A nanobody against a Burkholderia pseudomallei DUF3846 protein

The starting design was a 117-residue nanobody that sat on a largely hydrophobic surface of strands and loops on its target, a DUF3846 domain-containing protein from Burkholderia pseudomallei. All structures here were modeled, and every binding outcome is a prediction from those models, not a measurement. Residues are numbered sequentially along each chain, not by an antibody scheme.

Target: MKVYLIDPYARTVSQGELAALNELDLLRSIYALLKCETIEAVRPLNSGVDIMYVDEDGLVGEQQAFFFCRLFPQVIAGRALWIGTTPDGGNCSPEMTLEYVRDHVVWNPSFDPLR

Starting design: QVQLQESGGGLVQPGGSLRLSCAASGSIGWILIMGWYRQAPGKQRELVAAIFIQGITKYADSVKGRFTISRDNAKNTVYLQMNSLKPEDTAVYYCTAVTDLDDRQYWGQGTQVTVSS

Folding the sequences together gives this model.
């Protein structure tokens, strides 16, 4: 399935591919991409069936990069994964385009209150 | 552009309290992070406290348990309640903010806090 990785360290939104045999393998792949130990799902406005997986404890730590999504007005620390959802609670390719996501991500590196 | 206006500084005895305020105005958009830095003479400027738009707070170790940051999003105002003040807290305190409209960090003019007997 297609996914979009939001990387505030590189300041990129990039398309990637995830192939998983089951839900556990998919979850492990998401943790590996996000480089974190716990995730939560957040639902951006006006984004159809799409969600972002984010680091659940992202703002607790130190030494992090941040981004802001105008469709989900909170500061997010670290990487996020934009992905679609199915009616049964599974994941699929995003409904929205890569450019749609890029247009709503703001990089703000000039202020790091953790340092 | 964003303008930041600090108030509430002054002279206080050790063990005393002060409350700093900072109001943001102008083309604000979303104020993502507001915070306070301080600079004592001959020292580098240091973070004191910050507060994110969602309400999460961060503090320098030297002020934890004594200082409390809060914000009023409707007024675009951040507050710093400073309790149990020490001579080492003597500095110029600067309000700062970042918005979603550009990649700039905005600064106030600073307010003097002096802790002396």
């Amino acid at each position: 399935m297609k996914v979009y990785l939001i990387d505030p360290y590189a300041r990129t939104v990039s398309q990637g591919e995830l192939a998983a045999l089951n839900e556990l393998d998919l979850l492990r792949s998401i943790y590996a991409l996000l480089k974190c130990e716990t995730i939560e799902a957040v639902r951006p406005l006006n984004s159809g069936v799409d969600i972002m997986y984010v680091d659940e404890d992202g703002l607790v730590g130190e030494q992090q990069a941040f981004f802001f999504c105008r469709l989900f007005p909170q500061v997010i620390a670290g990487r996020a994964l934009w992905i679609g959802t199915t009616p049964d609670g599974g994941n699929c390719s995003p409904e929205m385009t890569l450019e749609y996501v890029r247009d709503h991500v703001v990089w703000n590196p000039s202020f790091d209150p953790l340092r | 552009q964003v303008q930041l206006q600090e108030s509430g500084g002054g002279l206080v005895q050790p063990g005393g309290s002060l409350r700093l305020s900072c109001a943001a105005s102008g083309s604000i958009g979303w104020i993502l992070i507001m915070g306070w830095y301080r600079q004592a003479p001959g020292k580098q400027r240091e973070l004191v406290a910050a507060i994110f738009i969602q309400g999460i707070t961060k503090y320098a170790d030297s002020v934890k348990g004594r200082f409390t940051i809060s914000r009023d999003n409707a007024k675009n105002t951040v507050y710093l309640q400073m309790n149990s003040l020490k001579p080492e807290d003597t500095a110029v305190y600067y309000c700062t903010a970042v918005t979603d409209l550009d990649d700039r960090q905005y600064w106030g003019q600073g307010t003097q806090v002096t802790v002396s007997s």

In CDR1, Trp30 and Leu32 lay against target Phe68, while Ile33 met target Phe111 and Pro113. In CDR2, Phe52 covered target Leu59, Phe66, Val75 and Pro113, and Gln54 hydrogen-bonded to the backbone of target Val75. In CDR3, Val98 and Gln105 rested on target Phe111, and Asp100 formed a salt bridge with target Arg70. Each candidate was made from the current lead, initially this design, and compared with it.

The first candidate, Ile28Leu + Leu32Val + Val98Trp + Asp103Thr, improved predicted affinity. Trp98 kept the contact with target Phe111 and added Pro109, whose ring suits a flat aromatic partner. Val32 stayed on target Phe68, and position 28 still had no steady partner. Thr103 lost the backbone hydrogen bond to target Ser110, and binder Gln105 left Phe111. The larger surface of tryptophan may have helped, but no single change could be credited. All four were carried forward.

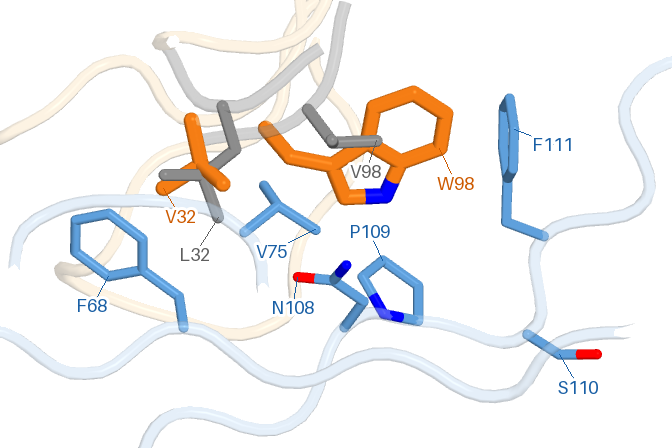
Val98Trp and Leu32Val near target Phe68, Pro109 and Phe111, with old side chains gray, new ones orange and target residues blue. In every panel, a dashed line is a polar contact in that particular model; the text goes by what most predictions agree on, which may be fewer bonds.

When Ile33Leu was modeled, the stability of the complex was essentially unaffected. In the current lead, Ile33 only brushed target Asn108, whereas leucine lay against Pro113. This and added contacts elsewhere brought no clear benefit, for reasons the model did not reveal. Isoleucine stayed.

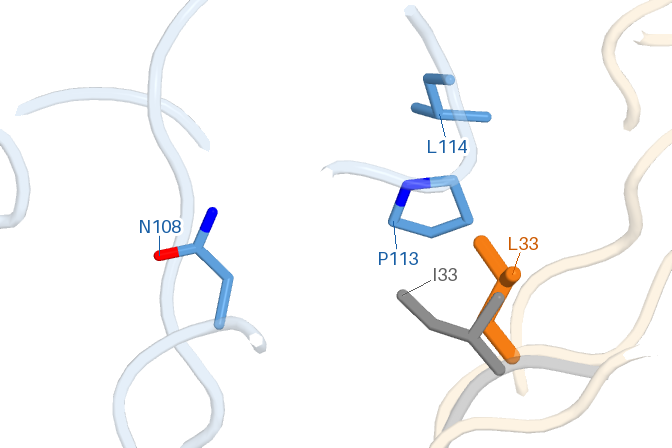
Ile33Leu beside target Asn108, Pro113 and Leu114.

For Tyr59Arg, in CDR2, the computed verdict was neutral. The tyrosine had only grazed target Leu114, and arginine found no lasting partner. The position was probably too peripheral for the new charge to matter, and the change was left out.

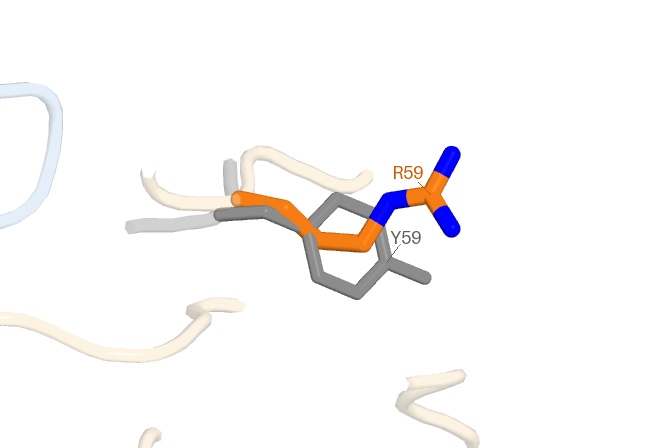
Tyr59Arg, with no target residue close enough to be drawn.

Phe52Ser was predicted to be highly detrimental to binding. The phenylalanine had covered target Leu59, Phe66 and Val75, and with serine the binder could not be placed reliably. A small polar side chain presumably left this hydrophobic patch unfilled. The candidate was discarded.

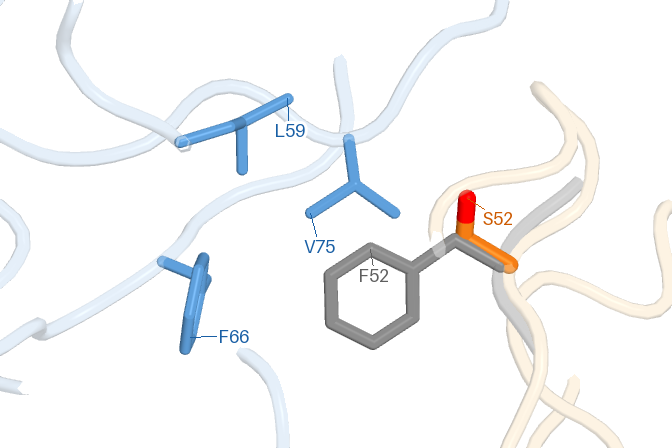
Phe52Ser laid onto the earlier design's pose, beside target Leu59, Phe66 and Val75.

Ile53Phe was classed by the modeling as strongly affinity-reducing. This CDR2 isoleucine had rested against target Phe68 and Gln74, and the variant gave no dependable complex. The rigid ring may have been too bulky for that space, so isoleucine was retained.

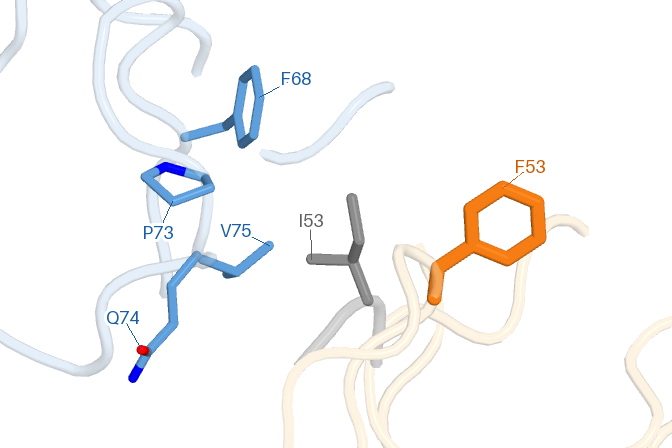
Ile53Phe near target Phe68, Pro73, Gln74 and Val75.

Gln105Val greatly improved predicted affinity. The glutamine no longer had a steady partner, whereas valine settled against target Pro109 and Phe111, nonpolar rings likely better matched to it than to an amide. The surrounding packing rearranged: framework Tyr37 reached Phe111 as binder Trp98 left it, and binder Ile33 gained target Phe66 and Pro113 as binder Phe52 left Phe66. This candidate became the current lead.

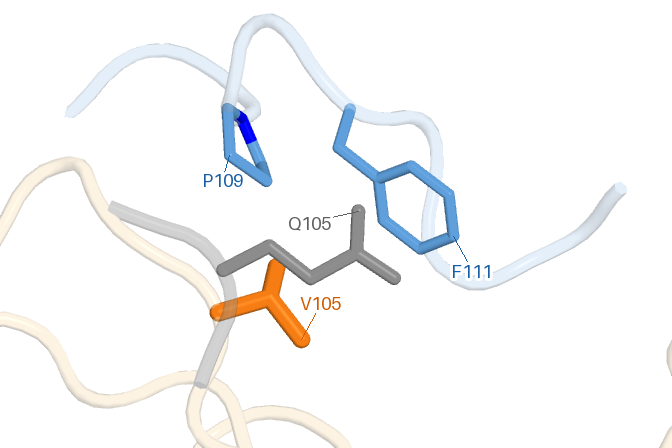
Gln105Val beside target Pro109 and Phe111.

When Ile33Tyr was modeled, the complex was destabilized. Ile33 now lay against target Phe66, Pro113 and Leu114, and tyrosine kept the first two but exchanged Leu114 for Asp112. Framework Tyr37 lost its hydrogen bond to the Asp112 backbone, and framework Leu47 left target Leu114 and Arg115. The ring seemed to displace the target's C-terminal tail from the framework, and it was not kept.

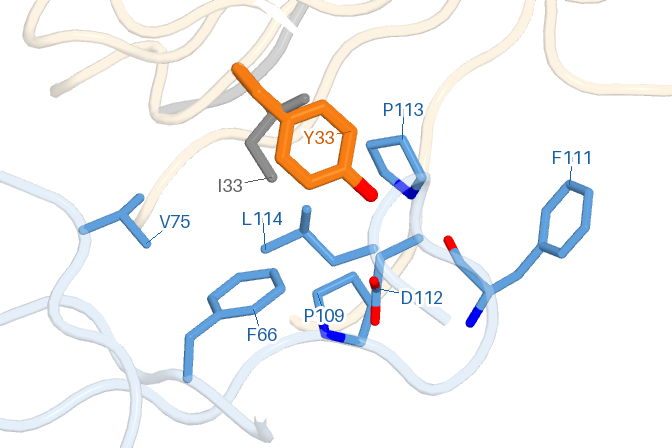
Ile33Tyr among target residues including Phe66, Asp112, Pro113 and Leu114.

The computed verdict on Phe52Leu was strongly favorable. Leucine touched the same target residues as phenylalanine had: Leu59, Val75 and Leu114. Around it, binder Ile33 gained target Val75, Lys58 gained Leu114 and Val105 gained Pro113, although binder Ile56 lost its packing on target Leu59. Leucine may have preserved the hydrophobic cover that serine lacked while letting its neighbors draw closer. It was carried into the current lead.

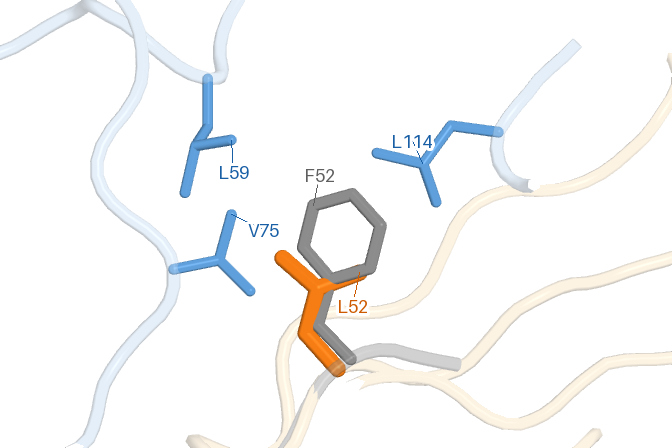
Phe52Leu beside target Leu59, Val75 and Leu114.

Ile33Phe + Lys58Arg + Asp100Arg + Thr103Phe was expected to be very harmful to binding. No reliable arrangement of the complex emerged. Arg100 put a positive charge where aspartate had paired with target Arg70, and Phe33 added bulk among target Phe66, Val75, Pro113 and Leu114. Lys58 had touched target Leu114, while Thr103 had been marginal. Repulsion and crowding were both plausible but could not be separated, and the set was dropped.

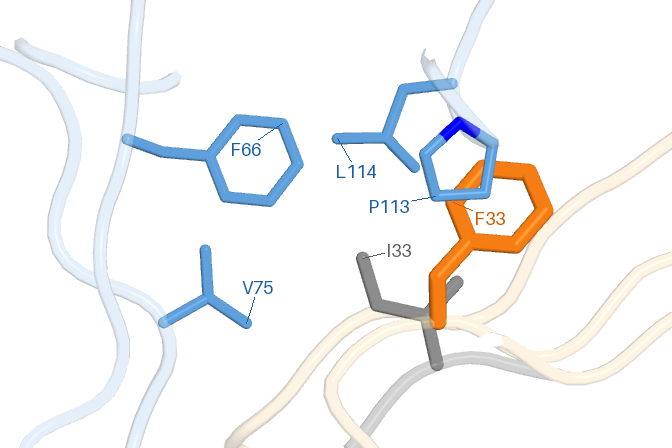
Ile33Phe laid onto the earlier design's pose, among target Phe66, Val75, Pro113 and Leu114.

Asp100Tyr was predicted to be strongly affinity-reducing. Aspartate had leaned on target Phe68 and held Arg70 through both a salt bridge and a hydrogen bond from the binder's backbone. With tyrosine, the modeled placement became uncertain. The neutral ring could not replace the charge pairing and may also have crowded the site, so aspartate remained.

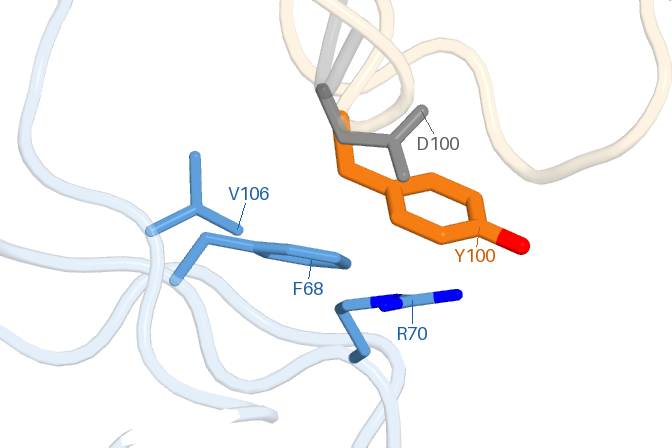
Asp100Tyr near target Phe68, Arg70 and Val106.

Trp98Gly sharply weakened predicted affinity. In the current lead, this tryptophan spanned target Phe66, Trp107, Asn108 and Pro109, whereas glycine only skimmed Ser110 and Phe111. The binder shifted, and its Ile33 left target Phe66, Val75 and Leu114 for Phe111. The large side chain apparently helped hold the whole binder in position, and it was retained.

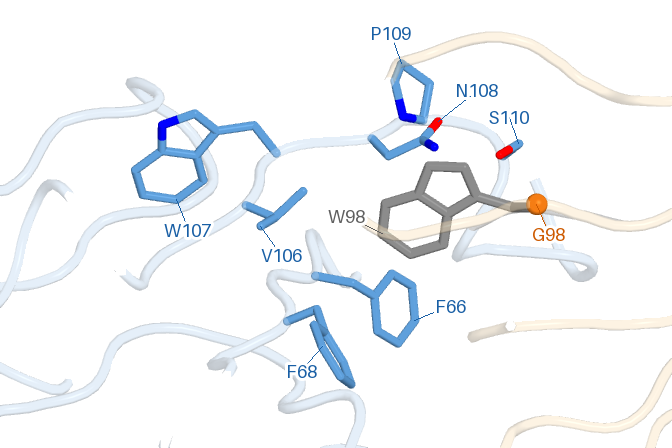
Trp98Gly near target residues including Phe66, Trp107, Asn108 and Pro109.

When Thr103Glu was modeled, the complex was about as stable as before. This CDR3 threonine had lightly touched target Pro109 and Ser110, and glutamate merely brushed Pro109. A charge at the rim can remain in water, which probably explained the tolerance. The current lead stood.

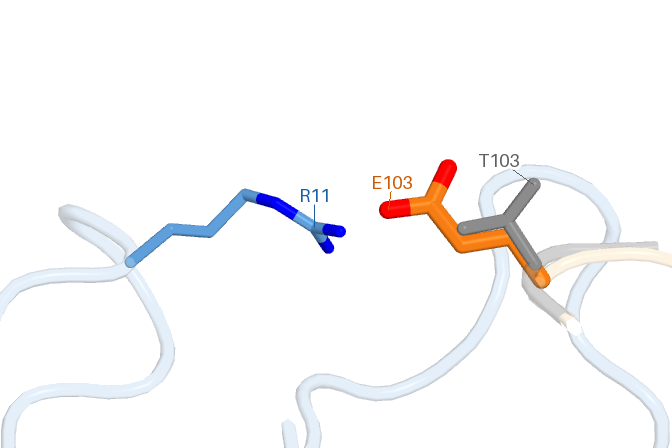
Thr103Glu with target Arg11.

For Ile33Ala + Trp98Gly + Thr103Glu + Val105Gln, the computed verdict was strongly unfavorable. Ala33 and Gly98 made only glancing contacts, and Gln105 met target Ser110 instead of Pro109, Phe111 and Pro113. The binder moved, and its Tyr37 lost target Phe111 and Asp112. Glu103 formed a salt bridge with target Arg11, which evidently could not offset the lost packing. Trp98Gly alone had already caused a large predicted loss, so the share of the other changes was unclear. None was kept.

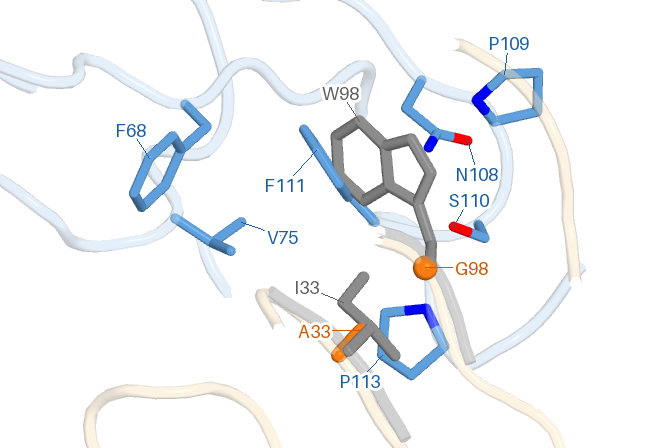
Trp98Gly and Ile33Ala near target residues including Asn108, Ser110, Phe111 and Pro113.

Gln54Ile was predicted to be severely detrimental to binding. Glutamine had lain along target Gln74 and Val75 and hydrogen-bonded to the Val75 backbone, and the variant had no well-defined placement. Isoleucine has no polar side-chain group, so it may have left that backbone without a partner. Glutamine stayed.

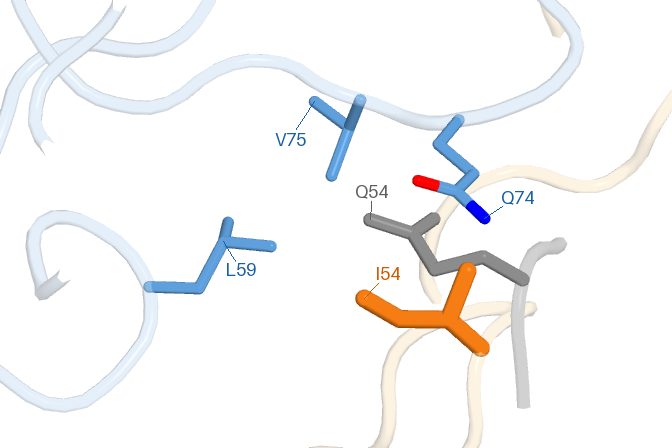
Gln54Ile beside target Leu59, Gln74 and Val75.

Trp30Tyr was classed by the modeling as affinity-neutral. Tyrosine preserved the contacts with target Phe68 and Pro73 and also touched Arg70. Either aromatic side chain seemed able to cover this surface, and the current lead kept tryptophan.

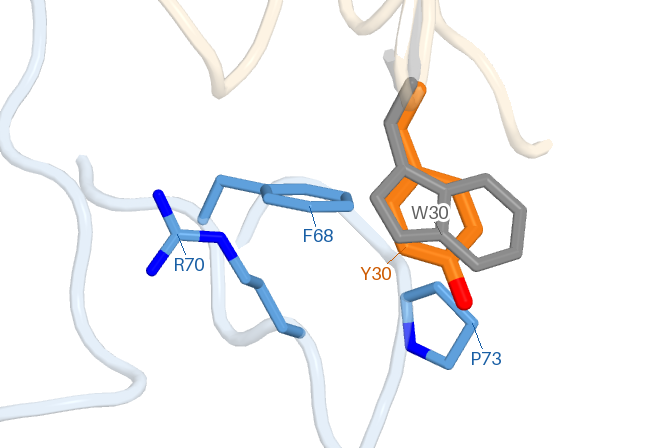
Trp30Tyr beside target Phe68, Arg70 and Pro73.

Ile33Phe, on its own, greatly weakened predicted affinity. Phenylalanine touched target Pro109 and Pro113 but gave up Phe66, Val75 and Leu114. Framework Tyr37 lost its hydrogen bonds to the backbone of target Asp112 and Arg115. As with tyrosine, the ring appeared to disturb the target's tail, suggesting that shape was the problem more than the hydroxyl. The change was rejected.

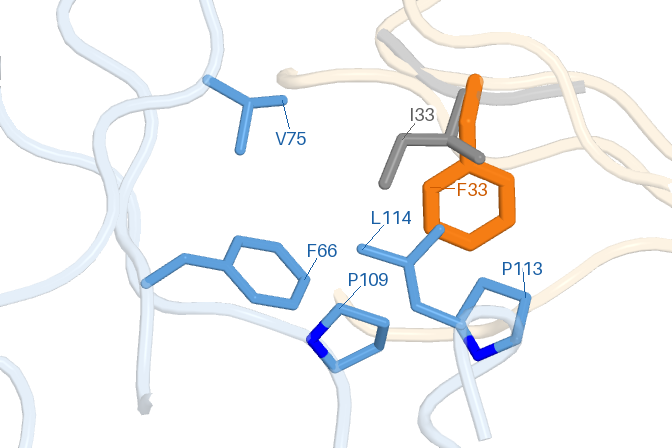
Ile33Phe among target Phe66, Val75, Pro109, Pro113 and Leu114.

When Asp100Gly was modeled, the complex was destabilized. The salt bridge and backbone hydrogen bond to target Arg70 disappeared, and binder Ile53 and Val105 lost target Phe68 and Pro113, respectively. Since glycine could not crowd the site, the loss suggested that aspartate itself contributed, with tyrosine's bulk perhaps explaining its larger penalty. Aspartate was kept.

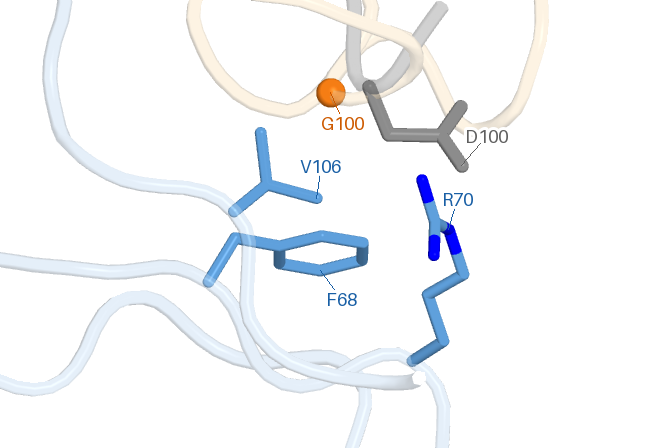
Asp100Gly near target Phe68, Arg70 and Val106.

The computed verdict on Ala50Phe + Ile53Val + Ile56Leu + Asp100Glu was highly unfavorable. Glu100 preserved the bonds to target Arg70, and Leu56 gained packing on target Leu59. However, Val53 lost target Phe68, and Phe50 found no steady partner where alanine had grazed target Pro113 and Leu114. Framework Tyr37 again lost its hydrogen bonds to the tail. Crowding by Phe50 was one possible cause, though it was never isolated, and the set was discarded.

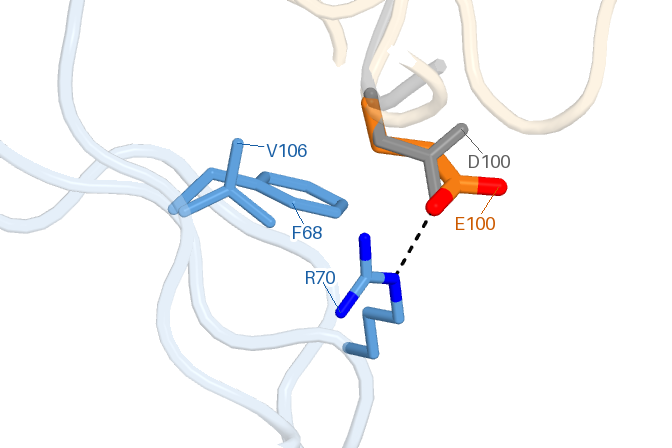
Asp100Glu near target Phe68, Arg70 and Val106.

The best design overall therefore carried Ile28Leu + Leu32Val + Phe52Leu + Val98Trp + Asp103Thr + Gln105Val. Its interface was modeled with confidence, and its predicted binding was far better than that of the starting design.

Final design: QVQLQESGGGLVQPGGSLRLSCAASGSLGWIVIMGWYRQAPGKQRELVAAILIQGITKYADSVKGRFTISRDNAKNTVYLQMNSLKPEDTAVYYCTAWTDLDTRVYWGQGTQVTVSS

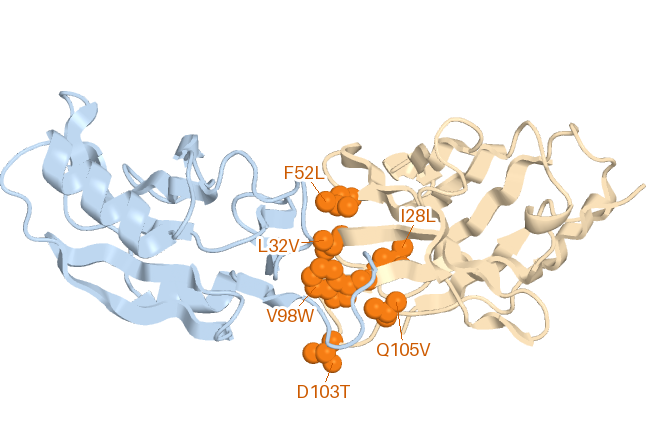
The whole final complex, with the target pale blue, the binder pale orange and side chains that differ from the start as orange spheres.

For this target, the predictions favored a hydrophobic center built from closely fitting side chains. Binder Ile33 and Leu52 together covered target Leu59, Phe66, Val75, Pro113 and Leu114, and binder Val105 met Pro109, Phe111 and Pro113. A large aromatic suited position 98, where tryptophan spanned target Phe66 and Trp107 through Pro109. Framework Tyr37 and Leu47 held the target's tail, and several candidates with weaker predicted binding had loosened that hold.

Around this center, the predictions favored Gln54 for the backbone of target Val75, Ile53 against Phe68 and Gln74, and an acid at 100 for Arg70, with aspartate the best supported. Position 30 accepted tryptophan or tyrosine, and peripheral positions 59 and 103 tolerated a charge. The models argued against aromatic rings at 33, 53 and 100, against shrinking 52 to serine or 98 to glycine, and against giving up the polar partners at 54 and 100.